# Editing an antibody Fv against a YozE SAM-like domain

The binder covered a largely helical surface near the C-terminus of a YozE SAM-like domain-containing protein from Vagococcus, where acidic and amide side chains surrounded a small hydrophobic patch. All structures and changes in binding described here were computed, and none was measured.

Target: MRNKSFHQFVQTKRNPKATDALATLAEEICQDSQFPRFSTEYNEISRYLEDSVNYVQSMDHFDVLWQQYEENT

Starting Fv: VH: QVQLVQSGAEVKKPGSSVKVSCKASGGSFRRDLISWVRQAPGQGLEWMGGIFLVLDTINYAQKFQGRVTITADESTSTAYMELSSLRSEDTAVYYCARENIEPGKRFVIIVWGQGTMVTVSS VL: QSVLTQPPSVSGAPGQRVTISCTGGNSNIGAGNSIHWYQQLPGAAPKLLIYGNNKRPSGVPDRFSGSQSGTSASLAITGLQADDEADYYCQSYDIIKVKWFFGGGTQLTVL

Structure prediction before any mutation:
């Protein structure tokens, strides 16, 4: 079983044709060249998303993606 | 402390409906994924459907599509499952189960209600 | 409806090791969906035993372990005790889609 970063995990969940809020957030994360792509740390990524980007509709959506990441890694 | 308390046992006639409640305490109800699972006597666990308010999502198992309705009342932190057109085969213990999504937690907690016995007697 | 197959029963003597298999397919375990395991004691609600294939919740002793390979998952119990006698269920689920699947269950008998 591989130890993936959150960014690597989100890439496995991409669905560019979907328009729901989670698919939209996942795509934005994958396209964000400034994203902390090696991070496995919730607080680092949470702060980045709150402080450094404008594409997050709700941090609740990030927390759902994070929960799936925790359960699958 | 996270708990789920379900409504009491029910005896129903075929053709009627039953509505089981599941009151959550502890944590944030919006961040609860709540599933309904039933278990007929001597049988395995059977998922019926679930609701997740954060995602504005309700999903039903195909077997129950059209007969089950899952709702939630955020003001009372209570989820409901209503099963219509009851048959004797619907005699089972009905459980609710919750997974609460909390920021930054590193482990999974899934809590089950105590179960609600529904007996459908012809 | 179940896409997860478990043996109906397994048995072992106190102190021994037993395993319970959970066989899925390419659309669930083979696609990387994690497996949870539940213990259901007689007359009780199920209790989460293993999550994410191999992680233990607080309070679950380390003699319970899980693993996954290919399209199968496995629960192992070492140092078998009389109070391990219960039904065990594997579960695949997708929190994002709000979708759960249970295996058929395995009755463990401690001889």
């Amino acid at each position: 079983m591989r130890n993936k970063s959150f960014h690597q995990f989100v890439q496995t969940k991409r669905n560019p044709k979907a328009t729901d809020a989670l698919a939209t957030l996942a795509e934005e994360i994958c396209q964000d060249s400034q994203f902390p792509r090696f991070s496995t740390e919730y607080n680092e990524i949470s702060r980045y998303l709150e402080d450094s980007v404008n594409y997050v509709q709700s941090m609740d959506h990030f927390d759902v993606l994070w929960q799936q990441y925790e359960e699958n890694t | 402390q996270v708990q789920l308390v379900q409504s009491g046992a029910e005896v129903k006639k075929p053709g009627s409906s039953v509505k089981v409640s599941c009151k959550a305490s502890g944590g944030s109800f919006r961040r609860d994924l709540i599933s309904w699972v039933r278990q007929a006597p001597g049988q395995g666990l059977e998922w019926m459907g679930g609701i997740f308010l954060v995602l504005d999502t309700i999903n039903y198992a195909q077997k129950f599509q059209g007969r089950v309705t899952i709702t939630a009342d955020e003001s009372t932190s209570t989820a409901y499952m209503e099963l219509s057109s009851l048959r004797s085969e619907d005699t089972a213990v009905y459980y609710c189960a919750r997974e609460n999504i909390e920021p930054g937690k590193r482990f999974v907690i899934i809590v089950w209600g105590q179960g609600t016995m529904v007996t459908v007697s012809s | 409806q179940s896409v997860l197959t478990q043996p109906p029963s397994v048995s072992g003597a106190p102190g021994q090791r037993v395993t319970i298999s959970c066989t899925g397919g390419n659309s669930n375990i083979g696609a990387g969906n994690s497996i949870h395991w539940y213990q259901q004691l007689p007359g009780a609600a199920p209790k989460l035993l293993i999550y994410g294939n191999n992680k233990r919740p607080s309070g679950v002793p380390d003699r319970f372990s899980g693993s996954q390979s290919g399209t199968s998952a496995s629960l192992a119990i070492t140092g078998l005790q009389a109070d391990d006698e219960a039904d065990y269920y594997c579960q695949s689920y997708d929190i994002i889609k709000v979708k759960w699947f249970f295996g058929g269950g395995t009755q463990l008998t401690v001889l």

Residues are numbered sequentially along each chain, not by an antibody scheme. Binder residues carry the prefix VH or VL, and unprefixed residues belong to the target.

At the start, VH Arg31 formed salt bridges with Asp60 and Asp63, CDR-H2 covered Leu22 and Val64, and CDR-H3 and the VL loops gathered around Gln67, Gln68 and Glu71. Each trial was built on, and compared with, the best design so far, called the baseline.

## Trial 1: VH Glu99→Leu and VH Arg106→Lys

In CDR-H3, VH Glu99 hydrogen-bonded to Gln67 but lay near the like charge of Glu71, while VH Arg106 grazed Glu70. When both edits were made, predicted binding went up, and the variant became the baseline.

VH Leu99 made no steady contact, and VH Lys106 packed against Glu70. Hydrogen bonds shifted from VL side chains to the VL backbone. Relief of charge repulsion may have outweighed the lost bond to Gln67, although neither edit was tested alone.

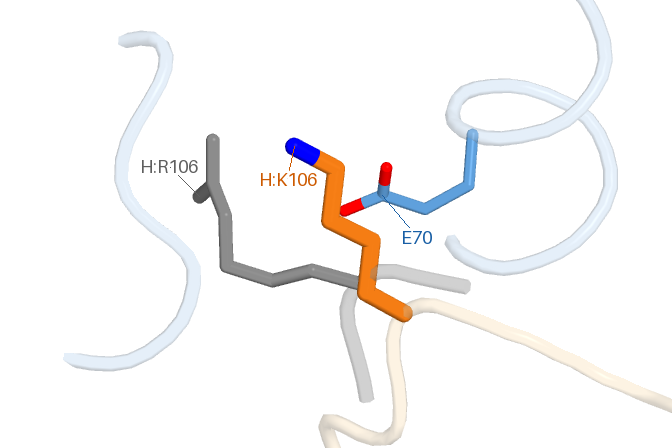
VH Arg106→Lys beside Glu70, with the old side chain in gray, the new one in orange and target residues in blue. In every panel, a dashed line is a polar contact in that particular model; a bond that most other predictions lack is treated as absent in the text.

## Trial 2: VH Glu102→Gln and VL Tyr93→Glu

VH Glu102 had no steady contact, whereas VL Tyr93, in CDR-L3, packed against Glu71 and hydrogen-bonded to it. The variant's predicted affinity was higher, and both edits were kept.

VH Gln102 also lacked a steady partner, and VL Glu93 put a negative charge near Glu71, which would ordinarily be unfavorable. The gain may have arisen indirectly, since VH Val108 now packed against Glu71, and VL Gly32 and VL Ser34 bonded to Asn72.

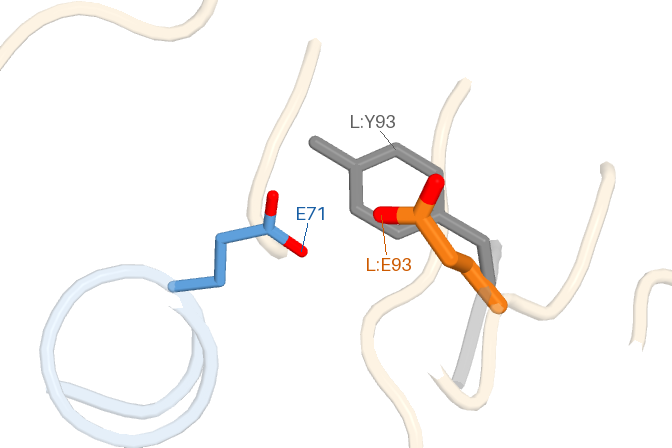
VL Tyr93→Glu beside Glu71.

## Trial 3: VH Pro103→Gly and VL Asn54→Asp

VH Pro103 rested against Asp63, and VL Asn54, in CDR-L2, had no lasting contact. With these edits applied, predicted binding was enhanced, and both were carried forward.

The backbones of VH Gly103 and VH Gln102 hydrogen-bonded to Tyr42 and Gln67, respectively, while VL Asp54 stayed clear of the target. Glycine permits backbone angles that proline forbids, so CDR-H3 may have settled more comfortably.

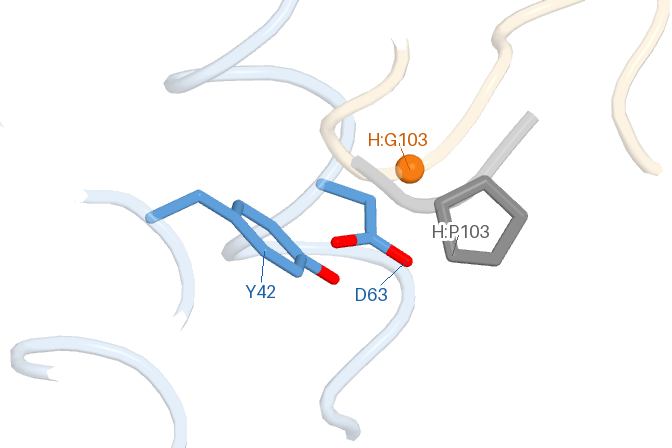
VH Pro103→Gly with Tyr42 and Asp63.

## Trial 4: VH Leu99→Asp and VL Glu93→Ser

VH Leu99 brushed Glu71, and the charge of VL Glu93 lay near the same residue. Once these edits were introduced, the Fv was predicted to bind far more loosely, so the baseline stood.

VL Ser93 gained a backbone hydrogen bond to Gln68, but VH Asp99 brought a carboxylate close to Glu71, and VH Val54 lost its backbone bond to His61. Renewed repulsion from VH position 99 would fit trial 1, though the serine may have shared responsibility.

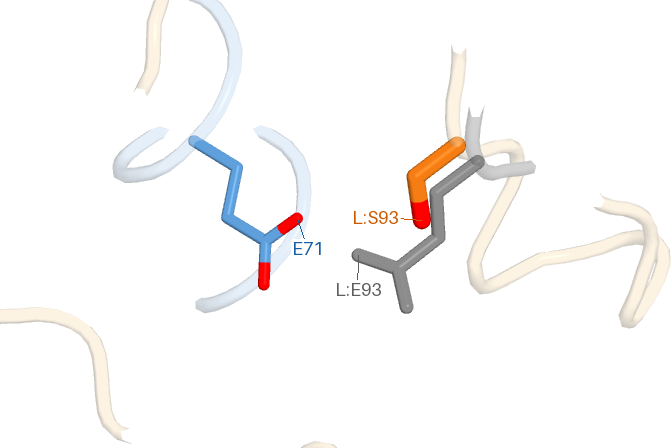
VL Glu93→Ser beside Glu71.

## Trial 5: VL Gly52→Asn and VL Ile96→Leu

VL Gly52 grazed Glu71. VL Ile96 packed against Lys13, Leu22, Leu65 and Gln68, with a backbone bond to Gln68. When both were replaced, predicted binding stayed about the same, and the baseline was retained.

VL Asn52 packed against Glu71, and VL Leu96 reached Val64 but gave up the backbone bond. Gains and losses may have cancelled.

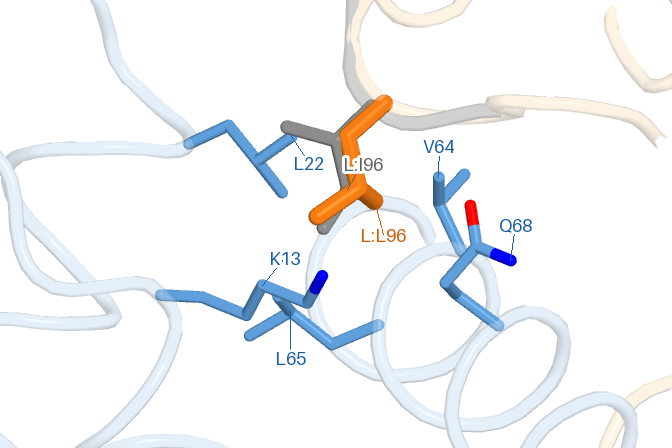
VL Ile96→Leu among Lys13, Leu22, Val64, Leu65 and Gln68.

## Trial 6: VH Ile101→Leu and VL Ile96→Leu

VH Ile101 lay against Asp63 and Gln67, and VL Ile96 occupied the patch around Leu22 and Leu65. This variant had higher predicted affinity and became the baseline.

Both leucines reached Val64, and VL Ile95 gained packing against Glu71. Leucine branches farther from the backbone than isoleucine, which may have suited this surface. Comparison with trial 5 pointed toward VH Leu101, without isolating it.

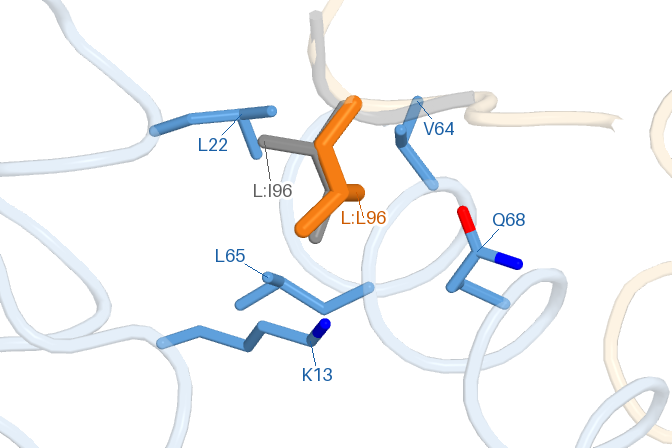
VL Ile96→Leu with Lys13, Leu22, Val64, Leu65 and Gln68.

## Trial 7: VH Val54→Gln and VH Leu99→Thr

VH Val54, in CDR-H2, packed against Asp60 and bonded through its backbone to His61, while VH Leu99 lightly touched Gln67 and Glu71. With both edits applied, predicted binding was greatly reduced, and they were discarded.

The complex could not be modelled reliably, leaving no contacts to interpret. Both edits replaced nonpolar side chains with polar ones, and either could have mattered.

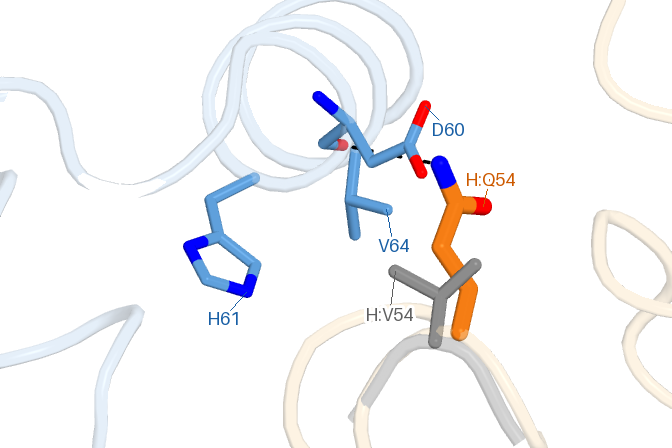
VH Val54→Gln with Asp60, His61 and Val64.

## Trial 8: VH Leu101→Ser and VH Val108→Leu

VH Leu101 spanned Asp63, Val64 and Gln67, and VH Val108 leaned on Glu71. Once these were changed, the Fv was expected to bind much more loosely, and the baseline stayed.

VH Ser101 reached only Gln67. VH Leu108 still met Glu71, but VL His36 lost its hold on that residue, and VH Gln102 lost its bond to Gln67. Serine was probably too small to cover Val64, and the larger VH Leu108 may have crowded its neighbors.

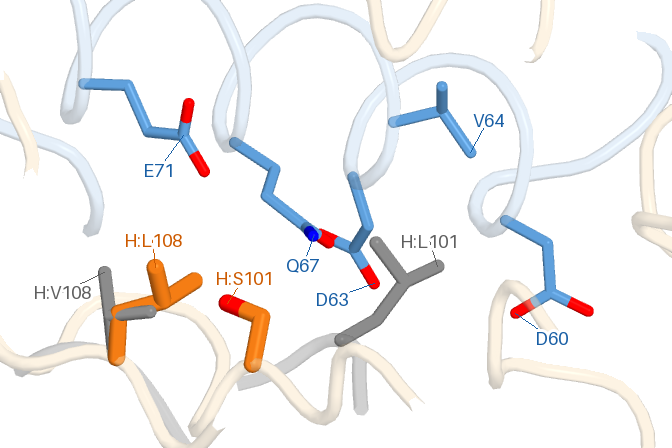
VH Leu101→Ser and VH Val108→Leu with Asp60, Asp63, Val64, Gln67 and Glu71.

## Trial 9: VH Leu101→Tyr and VL Glu93→Asn

VH Leu101 covered Asp63, Val64 and Gln67, while VL Glu93 sat near Glu71. When both edits were made, predicted binding fell sharply, and neither was kept.

VH Tyr101 touched the same residues, and VL Asn93 only skimmed Gln68 and Glu71. VH Val108 and VL His36 stopped packing against Glu71, and the bond to His61 disappeared. The bulky ring may have shifted the fit, and removing the like charge evidently did not compensate.

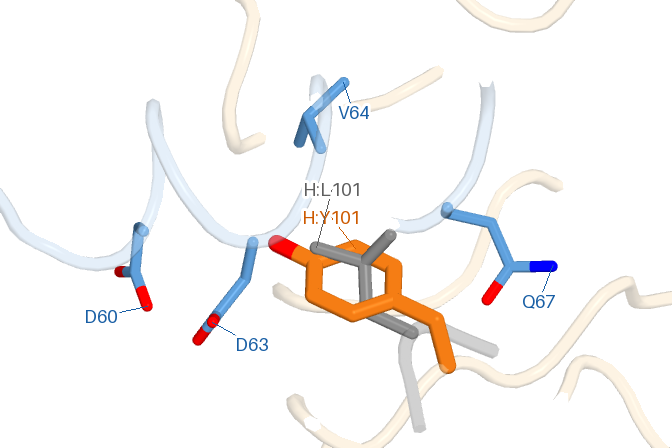
VH Leu101→Tyr with Asp60, Asp63, Val64 and Gln67.

## Trial 10: VL Ser34→Lys and VL Gly52→Lys

VL Ser34, in CDR-L1, made a backbone bond to Asn72, and VL Gly52 lay just within reach of Glu71. The variant's predicted affinity was far lower, so it was set aside.

VL Lys52 formed a salt bridge with Glu70, and VL Lys34 bonded to the backbones of Glu70 and Glu71. However, VH Val108 and VL His36 no longer packed against Glu71, and the His61 bond was lost. Despite their complementary charge, the long lysines may have displaced better contacts.

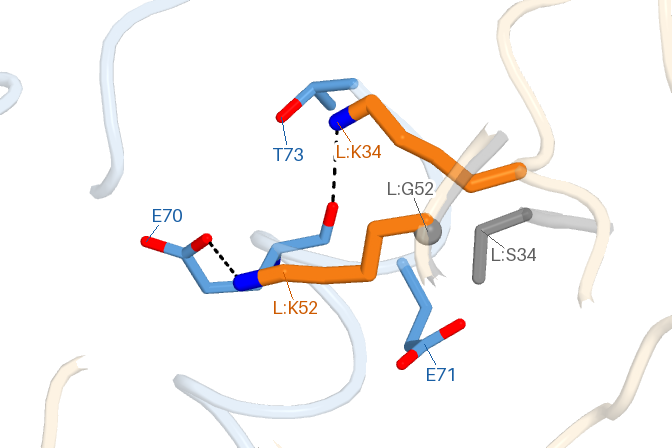
VL Ser34→Lys and VL Gly52→Lys with Glu70, Glu71 and Thr73, the old binder laid onto the new pose.

## Trial 11: VH Arg31→Leu and VH Gly103→Pro

VH Arg31, in CDR-H1, paired with Asp60 and Asp63, while VH Gly103 skimmed Tyr42, Asp63, Trp66 and Gln67. With these edits applied, computed binding was severely reduced, and the baseline was unchanged.

No trustworthy pose emerged. Earlier designs had accommodated the proline, so loss of the salt bridges was the likelier main cause.

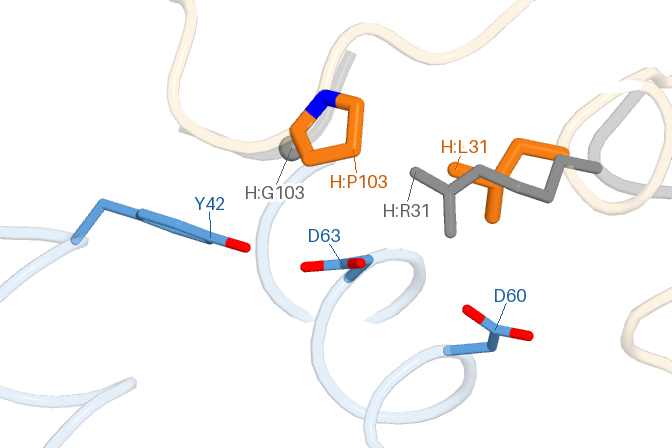
VH Gly103→Pro and VH Arg31→Leu with Tyr42, Asp60 and Asp63.

## Trial 12: VL Glu93→Asp and VL Ile95→Gln

VL Glu93 lay near Glu71, and VL Ile95 packed across Gln67, Gln68 and Glu71. Once both were replaced, the Fv was predicted to bind far more weakly, and the edits were dropped.

VL Asp93 kept the like charge. VL Gln95 traded packing for hydrogen bonds to Gln67 and Glu71, while VL His36 lost contact with Glu71. Such bonds compete with water and may have been worth less than covering the carbon portions of these side chains.

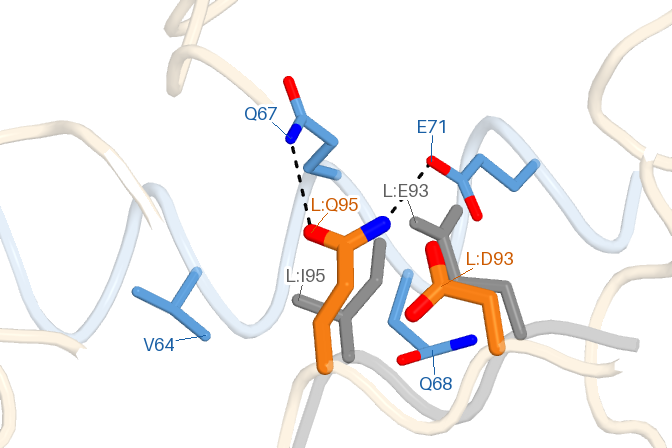
VL Ile95→Gln and VL Glu93→Asp with Val64, Gln67, Gln68 and Glu71.

## Trial 13: VH Leu101→Arg and VH Phe107→Ile

VH Leu101 rested on Asp63, Val64 and Gln67, and VH Phe107 brushed Gln67. When these edits were made, predicted binding dropped steeply, and the baseline remained.

The binding position was too uncertain to assign contacts. Arginine may have been too long and polar to sit over Val64, or the phenylalanine may have supported the shape of CDR-H3.

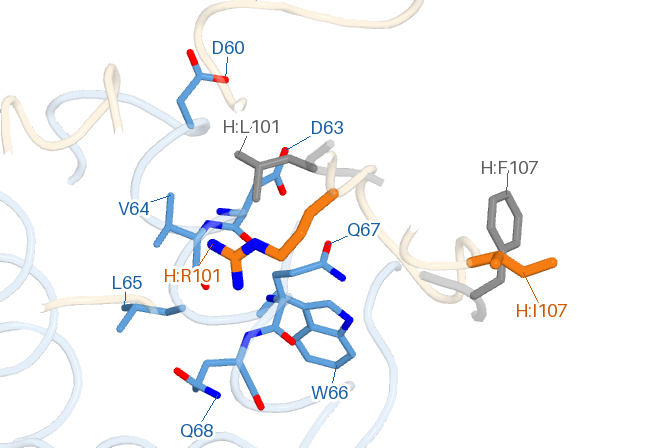
VH Leu101→Arg and VH Phe107→Ile with Asp60 and the stretch from Asp63 to Gln68, the variant laid onto the earlier design's pose.

## Trial 14: VH Thr57→Ile and VL Ser34→Lys

VH Thr57 had no steady contact, and the backbone of VL Ser34 bonded to Asn72. This variant's predicted affinity was much lower, and it was not adopted.

VH Ile57 remained away from the target. VL Lys34 again bonded to the backbones of Glu70 and Glu71 and also met Thr73, while VH Val108 again lost Glu71. The repeat of trial 10 cast suspicion on the lysine.

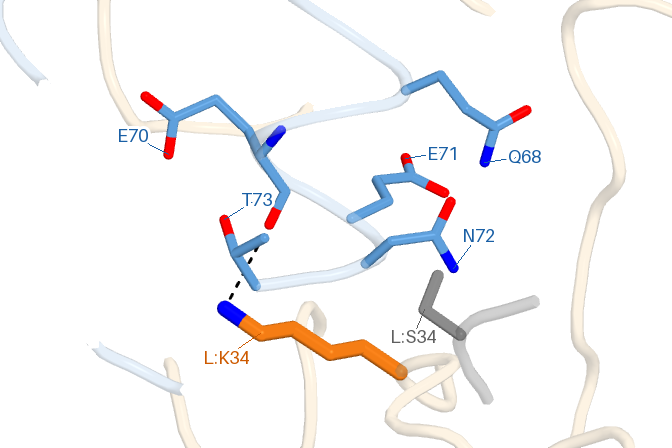
VL Ser34→Lys with Gln68, Glu70, Glu71, Asn72 and Thr73.

## Trial 15: VH Gly104→Ser and VL Gly32→Pro

VH Gly104 grazed Tyr42 and Trp66, and VL Gly32 made a backbone bond to Asn72. With both edits applied, predicted binding was greatly reduced, and the baseline held.

VH Ser104 skimmed Tyr42 and Asn43, and VL Pro32 only brushed Lys13, Gln68 and Asn72. The bonds from VH Val54 to His61 and from VL His36 to Glu71 also vanished. Proline lacks a backbone NH, and either edit may have restricted a loop's shape.

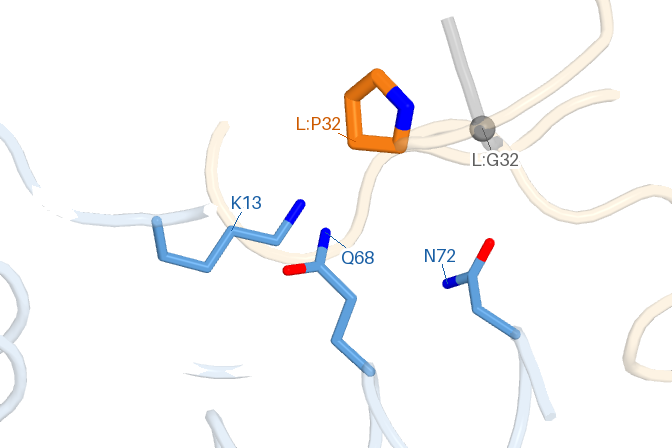
VL Gly32→Pro with Lys13, Gln68 and Asn72, the old binder laid onto the new pose.

## The resulting design

The best design came from trial 6. It carried Glu99→Leu, Ile101→Leu, Glu102→Gln, Pro103→Gly and Arg106→Lys in VH, and Asn54→Asp, Tyr93→Glu and Ile96→Leu in VL. Its interface was modelled with confidence, and its predicted binding was far better than that of the starting Fv.

Final Fv: VH: QVQLVQSGAEVKKPGSSVKVSCKASGGSFRRDLISWVRQAPGQGLEWMGGIFLVLDTINYAQKFQGRVTITADESTSTAYMELSSLRSEDTAVYYCARLNLQGGKKFVIIVWGQGTMVTVSS VL: QSVLTQPPSVSGAPGQRVTISCTGGNSNIGAGNSIHWYQQLPGAAPKLLIYGNDKRPSGVPDRFSGSQSGTSASLAITGLQADDEADYYCQSEDILKVKWFFGGGTQLTVL

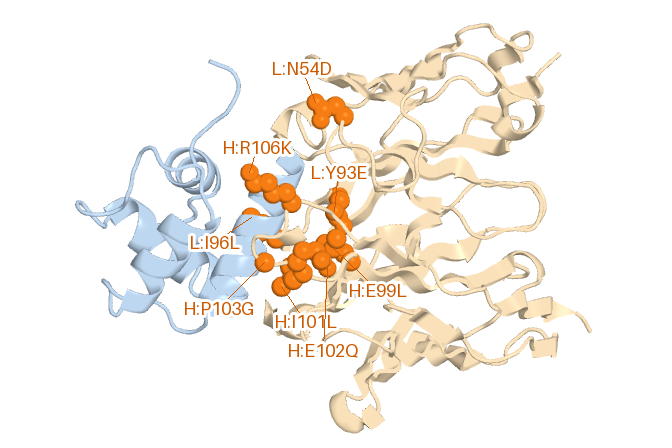
The whole final complex, with the target in pale blue, the binder in pale orange and side chains that differ from the start as orange spheres.

## What this target wants from a binder

Because edits came in pairs, the preferences at single positions remained inferences. The predictions favored a positive charge at VH Arg31, facing Asp60 and Asp63, next to a nonpolar center. There VH Phe52, VH Leu55, VH Leu101 and VL Leu96 converged on Val64, with VH Val54 alongside. VH position 101 did best with a medium-sized aliphatic side chain, as variants bearing serine, tyrosine or arginine all fared far worse.

Around Glu71, the predictions favored packing by VL Ile95 and VH Val108, a hydrogen bond from VL His36, and leucine rather than an acid at VH position 99. VL Glu93 was the unexplained exception, since every variant replacing it did worse despite its like charge. Small residues were preferred at VL Gly32 and VL Ser34, whose backbones met Asn72, and at VH Gly103.

The changes to avoid, by these predictions, were removing the arginine, exchanging nonpolar packing for polar side chains, and crowding lysines against Glu70 and Glu71 simply because the surface was acidic.